Scientist: The target is a helix-turn-helix transcriptional regulator from Mycobacteriales: MRQPVTRIADYRRPHYERPIPGRPVAPGVERQQPVVPTAPPLRKPKLSRREVEVLMAWLAADSKEEAAEALFIAASTVSTHLARIRAKYTAVGRPAPTKTHLLARALQDGITRLEDW

The starting binder is a nanobody: EVQLVESGGGLVKPGGSLRLSCAASGFTLSYNSMAWFRQAPGKEREFVSAIRKNGRTEYADSVKGRFTISRDNAKNSLYLQMNSLRAEDTAVYYCAAGPPFRDVEDESDVDVWGQGTLVTVSS

Folding the sequences together gives this model.
């Protein structure tokens, strides 16, 4: 029943045996259901509205120059914001050194959804 | 040098159609979310339609089914096809650009405004 799992409380079973009248349920379902620890909630950094805008423009862009153009700011400003965003993720134990990591973090944290991509 | 320049406005009878164009210069239009707003005489500027970088569109309820937003990335241009025009559609229409993952539905979302083009719907 319960496993130390960080992601999914997953057991499935179907394998539902159907009772036959007058027959006991198979012993395979009688074990005491262990308590599966719930994975702790992911720690979320506190990103400002501007940091979220910069993160999303960066994730949608092929370069910092494209992201900067989309935000009407300098590329160095994009770099400064990305450094702050990465530092905030590191501070909550979820380092994001690559763009792929940042996309995964944004999806995990509800900043964006797969349907938007 | 970033500019949005609208064109295609004019006088049209009720039930008629117009197509507005908005040419972007100084930036690549496809990197942004784009929108149309309008301002009727004596009223506040209001949202008409938006298109995100990913192509998702939104429309104000008053124009759904009659107006279609689109863009042509090769021409760096945004369009608004307006059909079944009504007198209450009379307004100055503005092209607007904002951040790529926002529906640009509020003036506070707009980074760049065009100068506007007048649409008059009158008998």
């Amino acid at each position: 029943m319960r496993q130390p799992v960080t992601r999914i409380a997953d057991y499935r079973r179907p394998h539902y045996e159907r009772p036959i009248p007058g027959r006991p349920v198979a012993p395979g379902v009688e074990r005491q259901q262990p308590v599966v620890p719930t994975a702790p909630p992911l720690r979320k950094p506190k990103l400002s509205r501007r940091e979220v805008e910069v993160l999303m423009a960066w994730l949608a862009a092929d370069s910092k120059e494209e992201a900067a153009e989309a935000l009407f700011i300098a590329a160095s400003t994009v770099s400064t914001h990305l450094a702050r965003i990465r530092a905030k993720y590191t501070a909550v134990g979820r380092p994001a050194p690559t763009k792929t990591h940042l996309l995964a973090r944004a999806l995990q944290d509800g900043i964006t959804r797969l349907e938007d991509w | 040098e970033v500019q949005l320049v609208e064109s295609g406005g004019g006088l049209v009878k009720p039930g008629g159609s117009l197509r507005l164009s908005c040419a972007a210069s100084g930036f690549t239009l496809s990197y942004n979310s784009m929108a149309w707003f309008r301002q009727a005489p004596g009223k506040e500027r209001e949202f008409v339609s938006a298109i995100r970088k990913n192509g998702r569109t939104e429309y104000a309820d008053s124009v759904k089914g009659r107006f279609t937003i689109s863009r042509d990335n090769a021409k760096n241009s945004l369009y608004l096809q307006m059909n079944s025009l009504r007198a209450e559609d009379t307004a100055v229409y503005y092209c607007a650009a904002g951040p790529p993952f926002r529906d640009v539905e509020d003036e506070s979302d707009v980074d760049v405004w065009g100068q506007g083009t007048l649409v008059t719907v009158s008998s």

With residues numbered sequentially along each chain, not by an antibody scheme, where do the two meet?

Colleague: Mostly on target helices, between R50 and L71, and at the loop residue F72. The binder's CDR1 lies against target E66, E69 and A70, while its CDR3 covers M56, A57 and A60 and forms salt bridges with R49 and E53. Binder V2, F27, D111 and V112 gather around target F72. These structures, and every effect I describe, come from comparing computed models rather than from measurements.

Scientist: What does Y31H do in CDR1?

Colleague: Predicted affinity rises, and this mutant becomes the reference. Tyrosine rests against target E66 and E69, whereas the smaller histidine keeps only E66. The pose also shifts: binder P99 meets target E53, and binder K53 loses its salt bridge to E66. The benefit may come from that resettling rather than from any single contact.

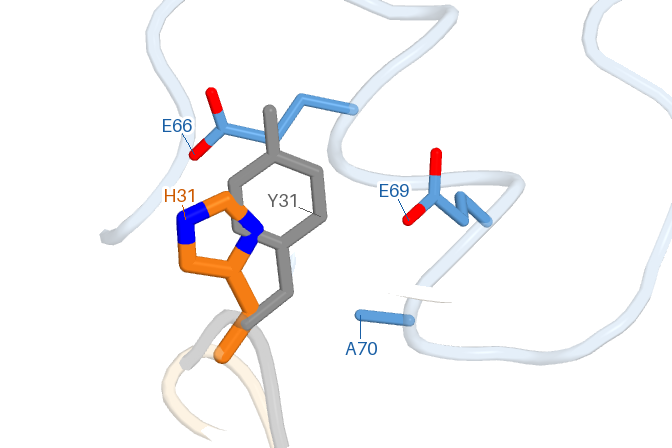
Y31H beside target E66, E69 and A70, with the old side chain gray, the new one orange and target residues blue. These views use one predicted model apiece and draw its polar contacts as dashes; the description keeps to bonds found in a majority of the models.

Scientist: And P100A, in CDR3?

Colleague: It is predicted to be strongly deleterious. Proline sits against target A57 and A70, and with alanine the binder has no reliable placement. The ring probably both fills that shallow nonpolar patch and holds the loop in shape.

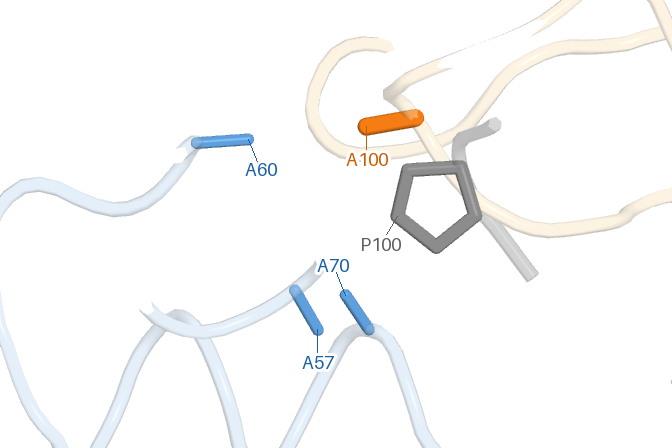
P100A with target A57, A60 and A70.

Scientist: How does T28Y fare in CDR1?

Colleague: That mutant is predicted to bind far worse. Threonine hydrogen-bonds to target E69 through both backbone and side chain, while tyrosine retains only the backbone bond. Its hydroxyl presumably lies too far out to serve the same purpose.

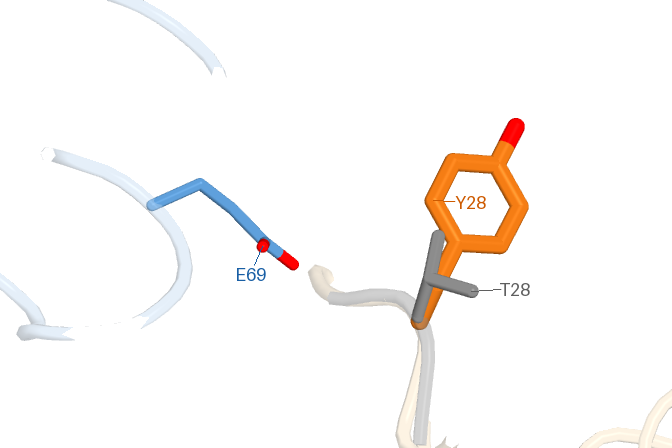
T28Y near target E69, with the old binder laid onto the new pose.

Scientist: What about N32Y in the same loop?

Colleague: Predicted affinity falls sharply. Asparagine hydrogen-bonds to the backbone of target A70 and nestles against A70 and F72. Tyrosine yields no dependable pose, which suggests that a large ring cannot fit so close to the target's main chain.

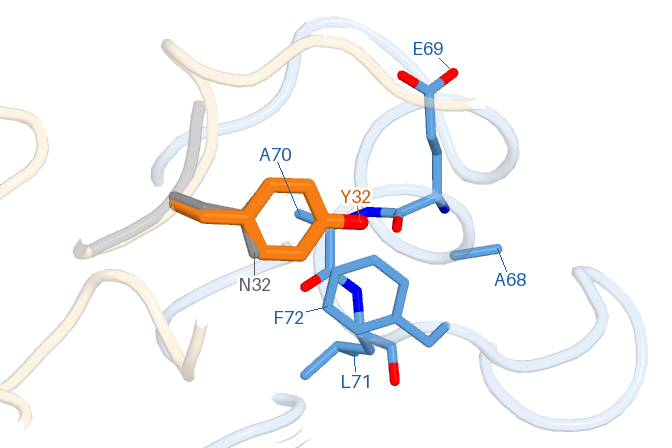
N32Y laid onto the earlier design's pose, with target A68, E69, A70, L71 and F72.

Scientist: Suppose the substitution is F27S, also in CDR1.

Colleague: It is computed to be highly unfavorable. Phenylalanine lies against target E69 and F72, and with serine the binding geometry becomes uncertain. A small polar group likely cannot replace the broad surface that the ring offers F72.

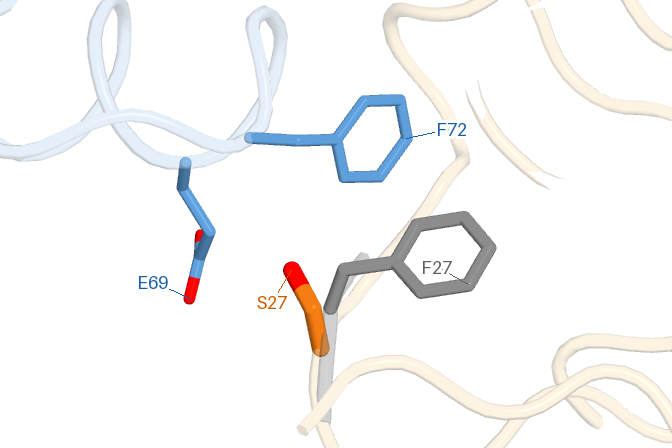
F27S with target E69 and F72.

Scientist: What happens with K53R in CDR2?

Colleague: The mutant is predicted to bind better, so K53R joins Y31H in the reference. Lysine rests on target A60, while arginine only grazes it in this model. Arginine keeps the charge and offers more hydrogen-bond donors, but the contacts here don't explain the gain.

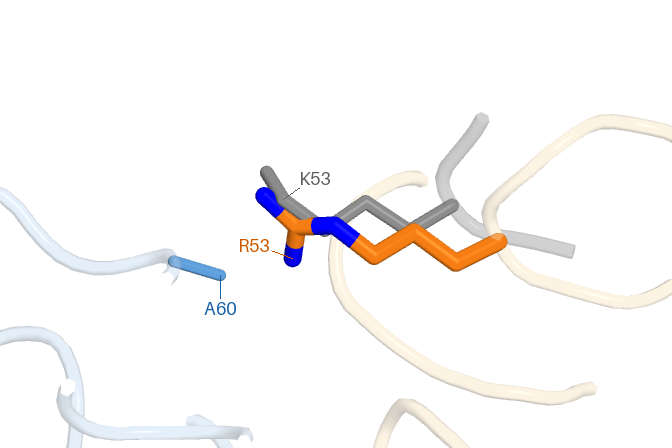
K53R next to target A60.

Scientist: And P100L in CDR3?

Colleague: Predicted affinity drops steeply. Proline's fit against target A57 and A70 gives way to a complex with no trustworthy arrangement. Since alanine and leucine both fare badly, nonpolar character alone seems insufficient, and proline's shape or rigidity probably matters.

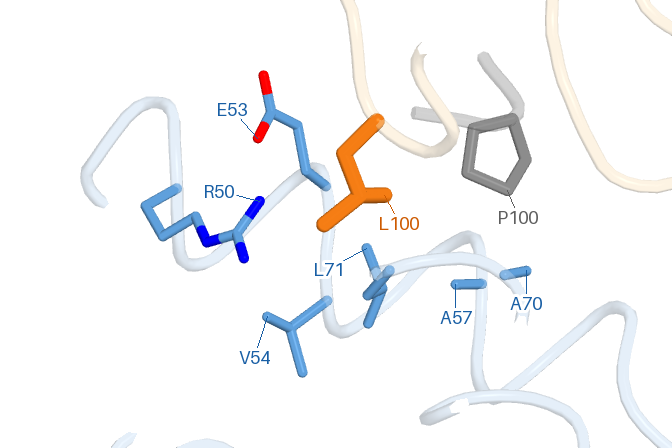
P100L laid onto the earlier design's pose, among target R50, E53, V54, A57, A70 and L71.

Scientist: How does F27Y compare with the reference?

Colleague: It is predicted to bind much worse. Only a hydroxyl is added to the ring that contacts target E69 and F72, yet the binder can no longer be placed with confidence. That hydroxyl may be crowded, or costly to bury without a partner.

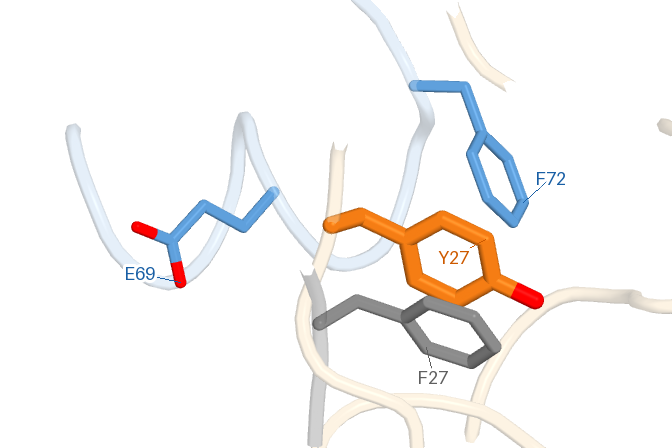
F27Y alongside target E69 and F72.

Scientist: What is the effect of N32D?

Colleague: The substitution is computed to be very unfavorable. Asparagine's hydrogen bond to the backbone of target A70 offers a likely reason, though the mutant gives no reliable pose to inspect. Aspartate is similar in size but cannot donate to a backbone carbonyl, and it brings negative charge toward an acidic stretch of the target.

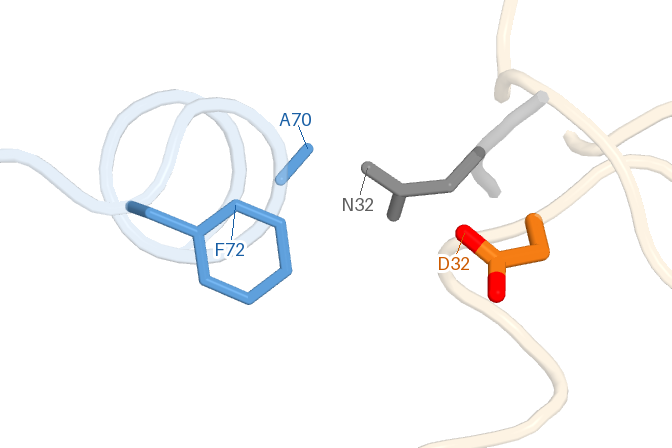
N32D with target A70 and F72.

Scientist: And F27M?

Colleague: Predicted affinity falls. Methionine keeps the contact with target F72 but loses E69, and binder R102 ends up near the similarly charged target R50. The penalty is milder than with serine or tyrosine, so a flexible nonpolar chain appears to be a partial stand-in for phenylalanine.

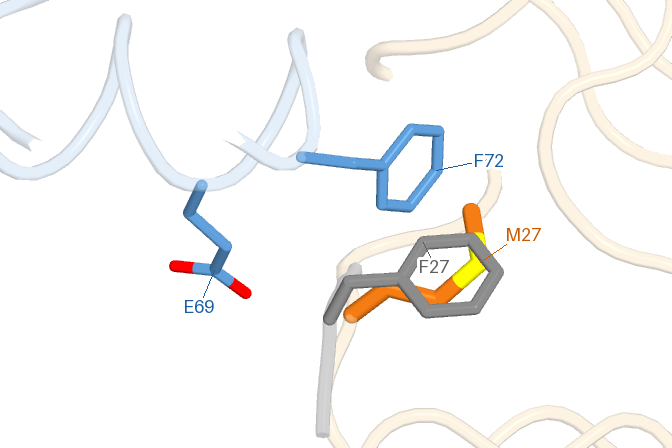
F27M beside target E69 and F72.

Scientist: What does R102S do in CDR3?

Colleague: It is predicted to be neutral, and the reference keeps arginine. That arginine forms a salt bridge with target E53 but also lies against the positive R49, whereas serine makes no lasting contact. Elsewhere, binder R53 settles onto target A60, and binder D109 nears the negative target E53. The gains and losses may simply cancel.

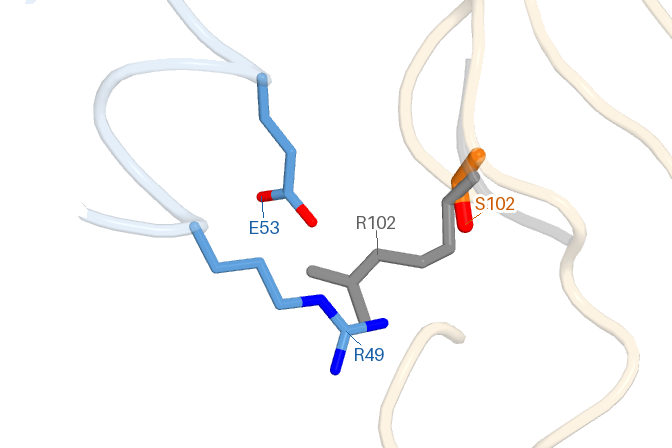
R102S with target R49 and E53.

Scientist: How about A97G, at the start of CDR3?

Colleague: That one is predicted to be deleterious. Alanine touches target F72, and glycine gives up that contact. Packing also disappears between binder P99 and target E53 and between binder R102 and target R49, while R102 approaches target R50. The missing methyl group or a looser loop could be responsible.

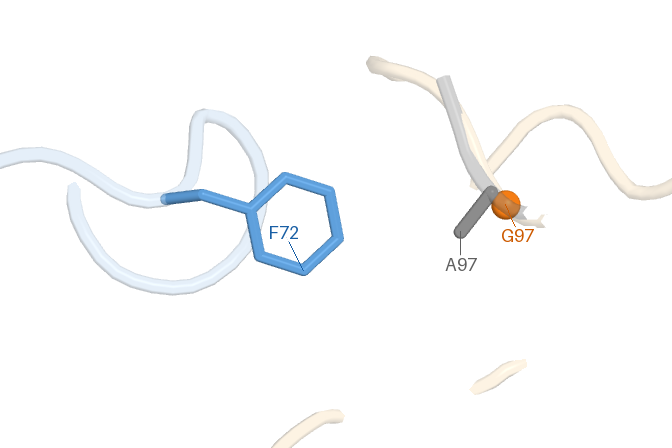
A97G near target F72.

Scientist: And D109G, further along CDR3?

Colleague: It is computed to be favorable, and is carried forward with Y31H/K53R. Aspartate forms a salt bridge with target R49, while glycine has no steady partner. Binder R102 trades its closeness to R49 for closeness to target R50, and binder A97 and P99 lose their contacts with F72 and E53, respectively. These changes don't account for the improvement, although glycine might let the loop relax.

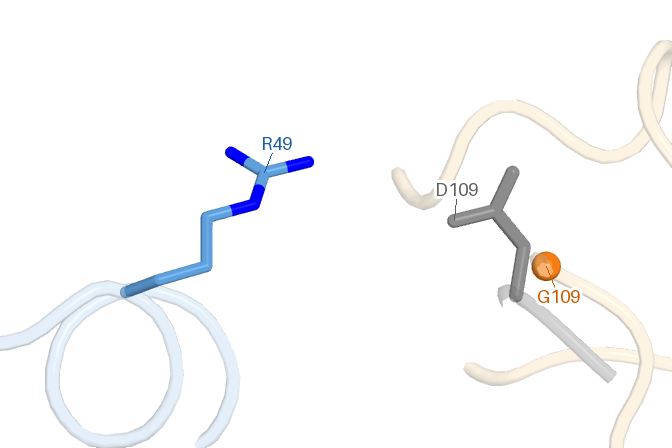
D109G beside target R49.

Scientist: What does R102T do on that background?

Colleague: Predicted affinity is essentially unchanged, so the reference stands. Arginine pairs with target E53 but sits near the positive R50. Threonine only brushes R49 and E53, and binder P99 regains its contact with E53. As with serine, the result suggests that this salt bridge brings little net benefit among neighboring positive charges.

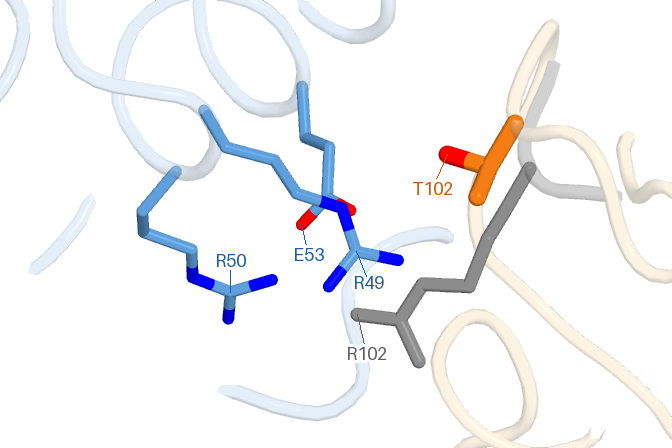
R102T with target R49, R50 and E53.

Scientist: What about T28S in CDR1?

Colleague: The mutant is predicted to bind worse. Serine still has a hydroxyl, yet neither the side-chain nor the backbone hydrogen bond to target E69 persists. Taken with the tyrosine result, this suggests that threonine's short, branched shape helps to position the hydroxyl.

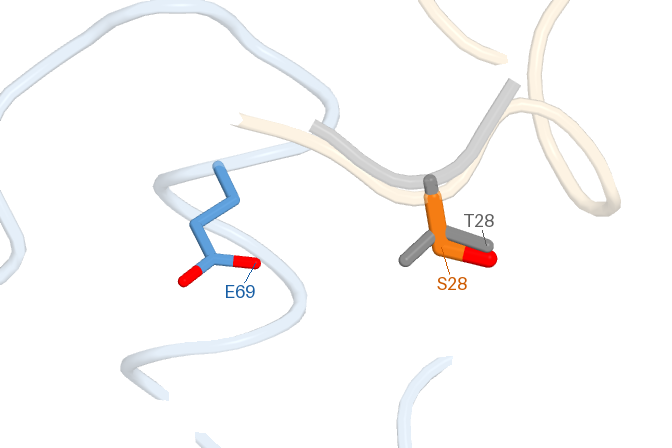
T28S next to target E69.

Scientist: And G98L in CDR3?

Colleague: It is predicted to be neutral and isn't kept. Glycine and leucine both merely skim target F72. Binder N32, A97 and P99 all gain contact with that ring, but the extra packing brings no computed advantage.

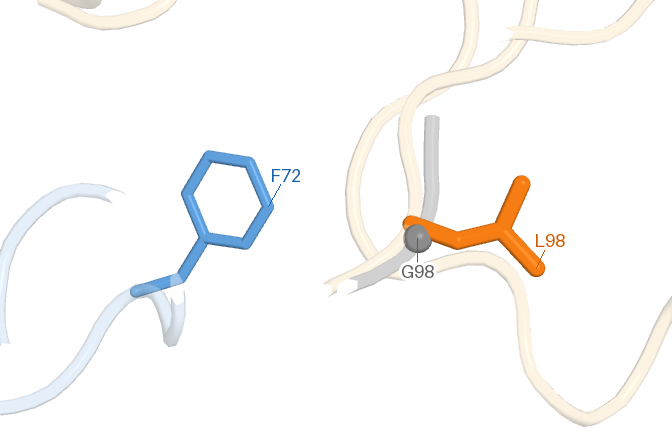
G98L with target F72.

Scientist: Which design comes out best overall?

Colleague: Y31H/K53R/D109G, which is predicted to bind far better than the start. Its interface is modelled with confidence, and here binder R53 both rests on target A60 and hydrogen-bonds to its backbone, while binder P99 contacts target L71. Its sequence is: EVQLVESGGGLVKPGGSLRLSCAASGFTLSHNSMAWFRQAPGKEREFVSAIRRNGRTEYADSVKGRFTISRDNAKNSLYLQMNSLRAEDTAVYYCAAGPPFRDVEDESGVDVWGQGTLVTVSS

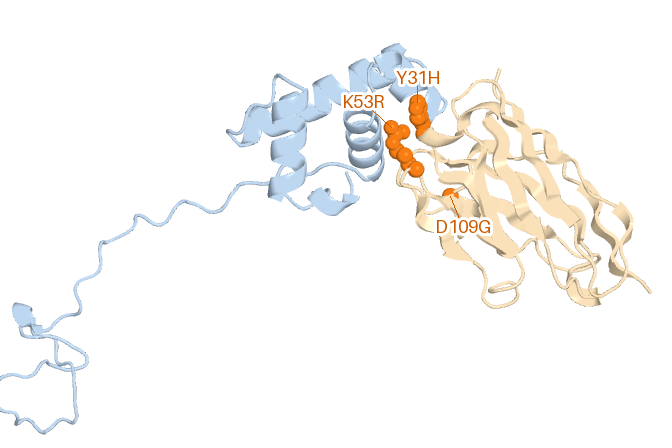
The whole final complex, with the target pale blue, the binder pale orange and the side chains that differ from the start as orange spheres.

Scientist: So what does this target want from a binder?

Colleague: The predictions favor a close fit around target A57, E69, A70 and F72. On the binder, that means phenylalanine at 27 against E69 and F72, threonine at 28 to hydrogen-bond with E69, asparagine at 32 for the backbone of A70, and proline at 100 over A57 and A70. Alanine is preferred to glycine at 97. Binder F101 covers target M56 and A60, though no mutant tests its importance.

Around that core, the models favor histidine at binder position 31, arginine at 53 and glycine at 109, and they tolerate leucine at 98 and small polar residues at 102. They argue against changing size or polarity at 27, 28, 32 and 100, even by conservative substitutions such as F27Y, T28S or N32D. They also give little reason to protect a salt bridge for its own sake, since those to target R49 and E53 can each be lost without lowering predicted affinity.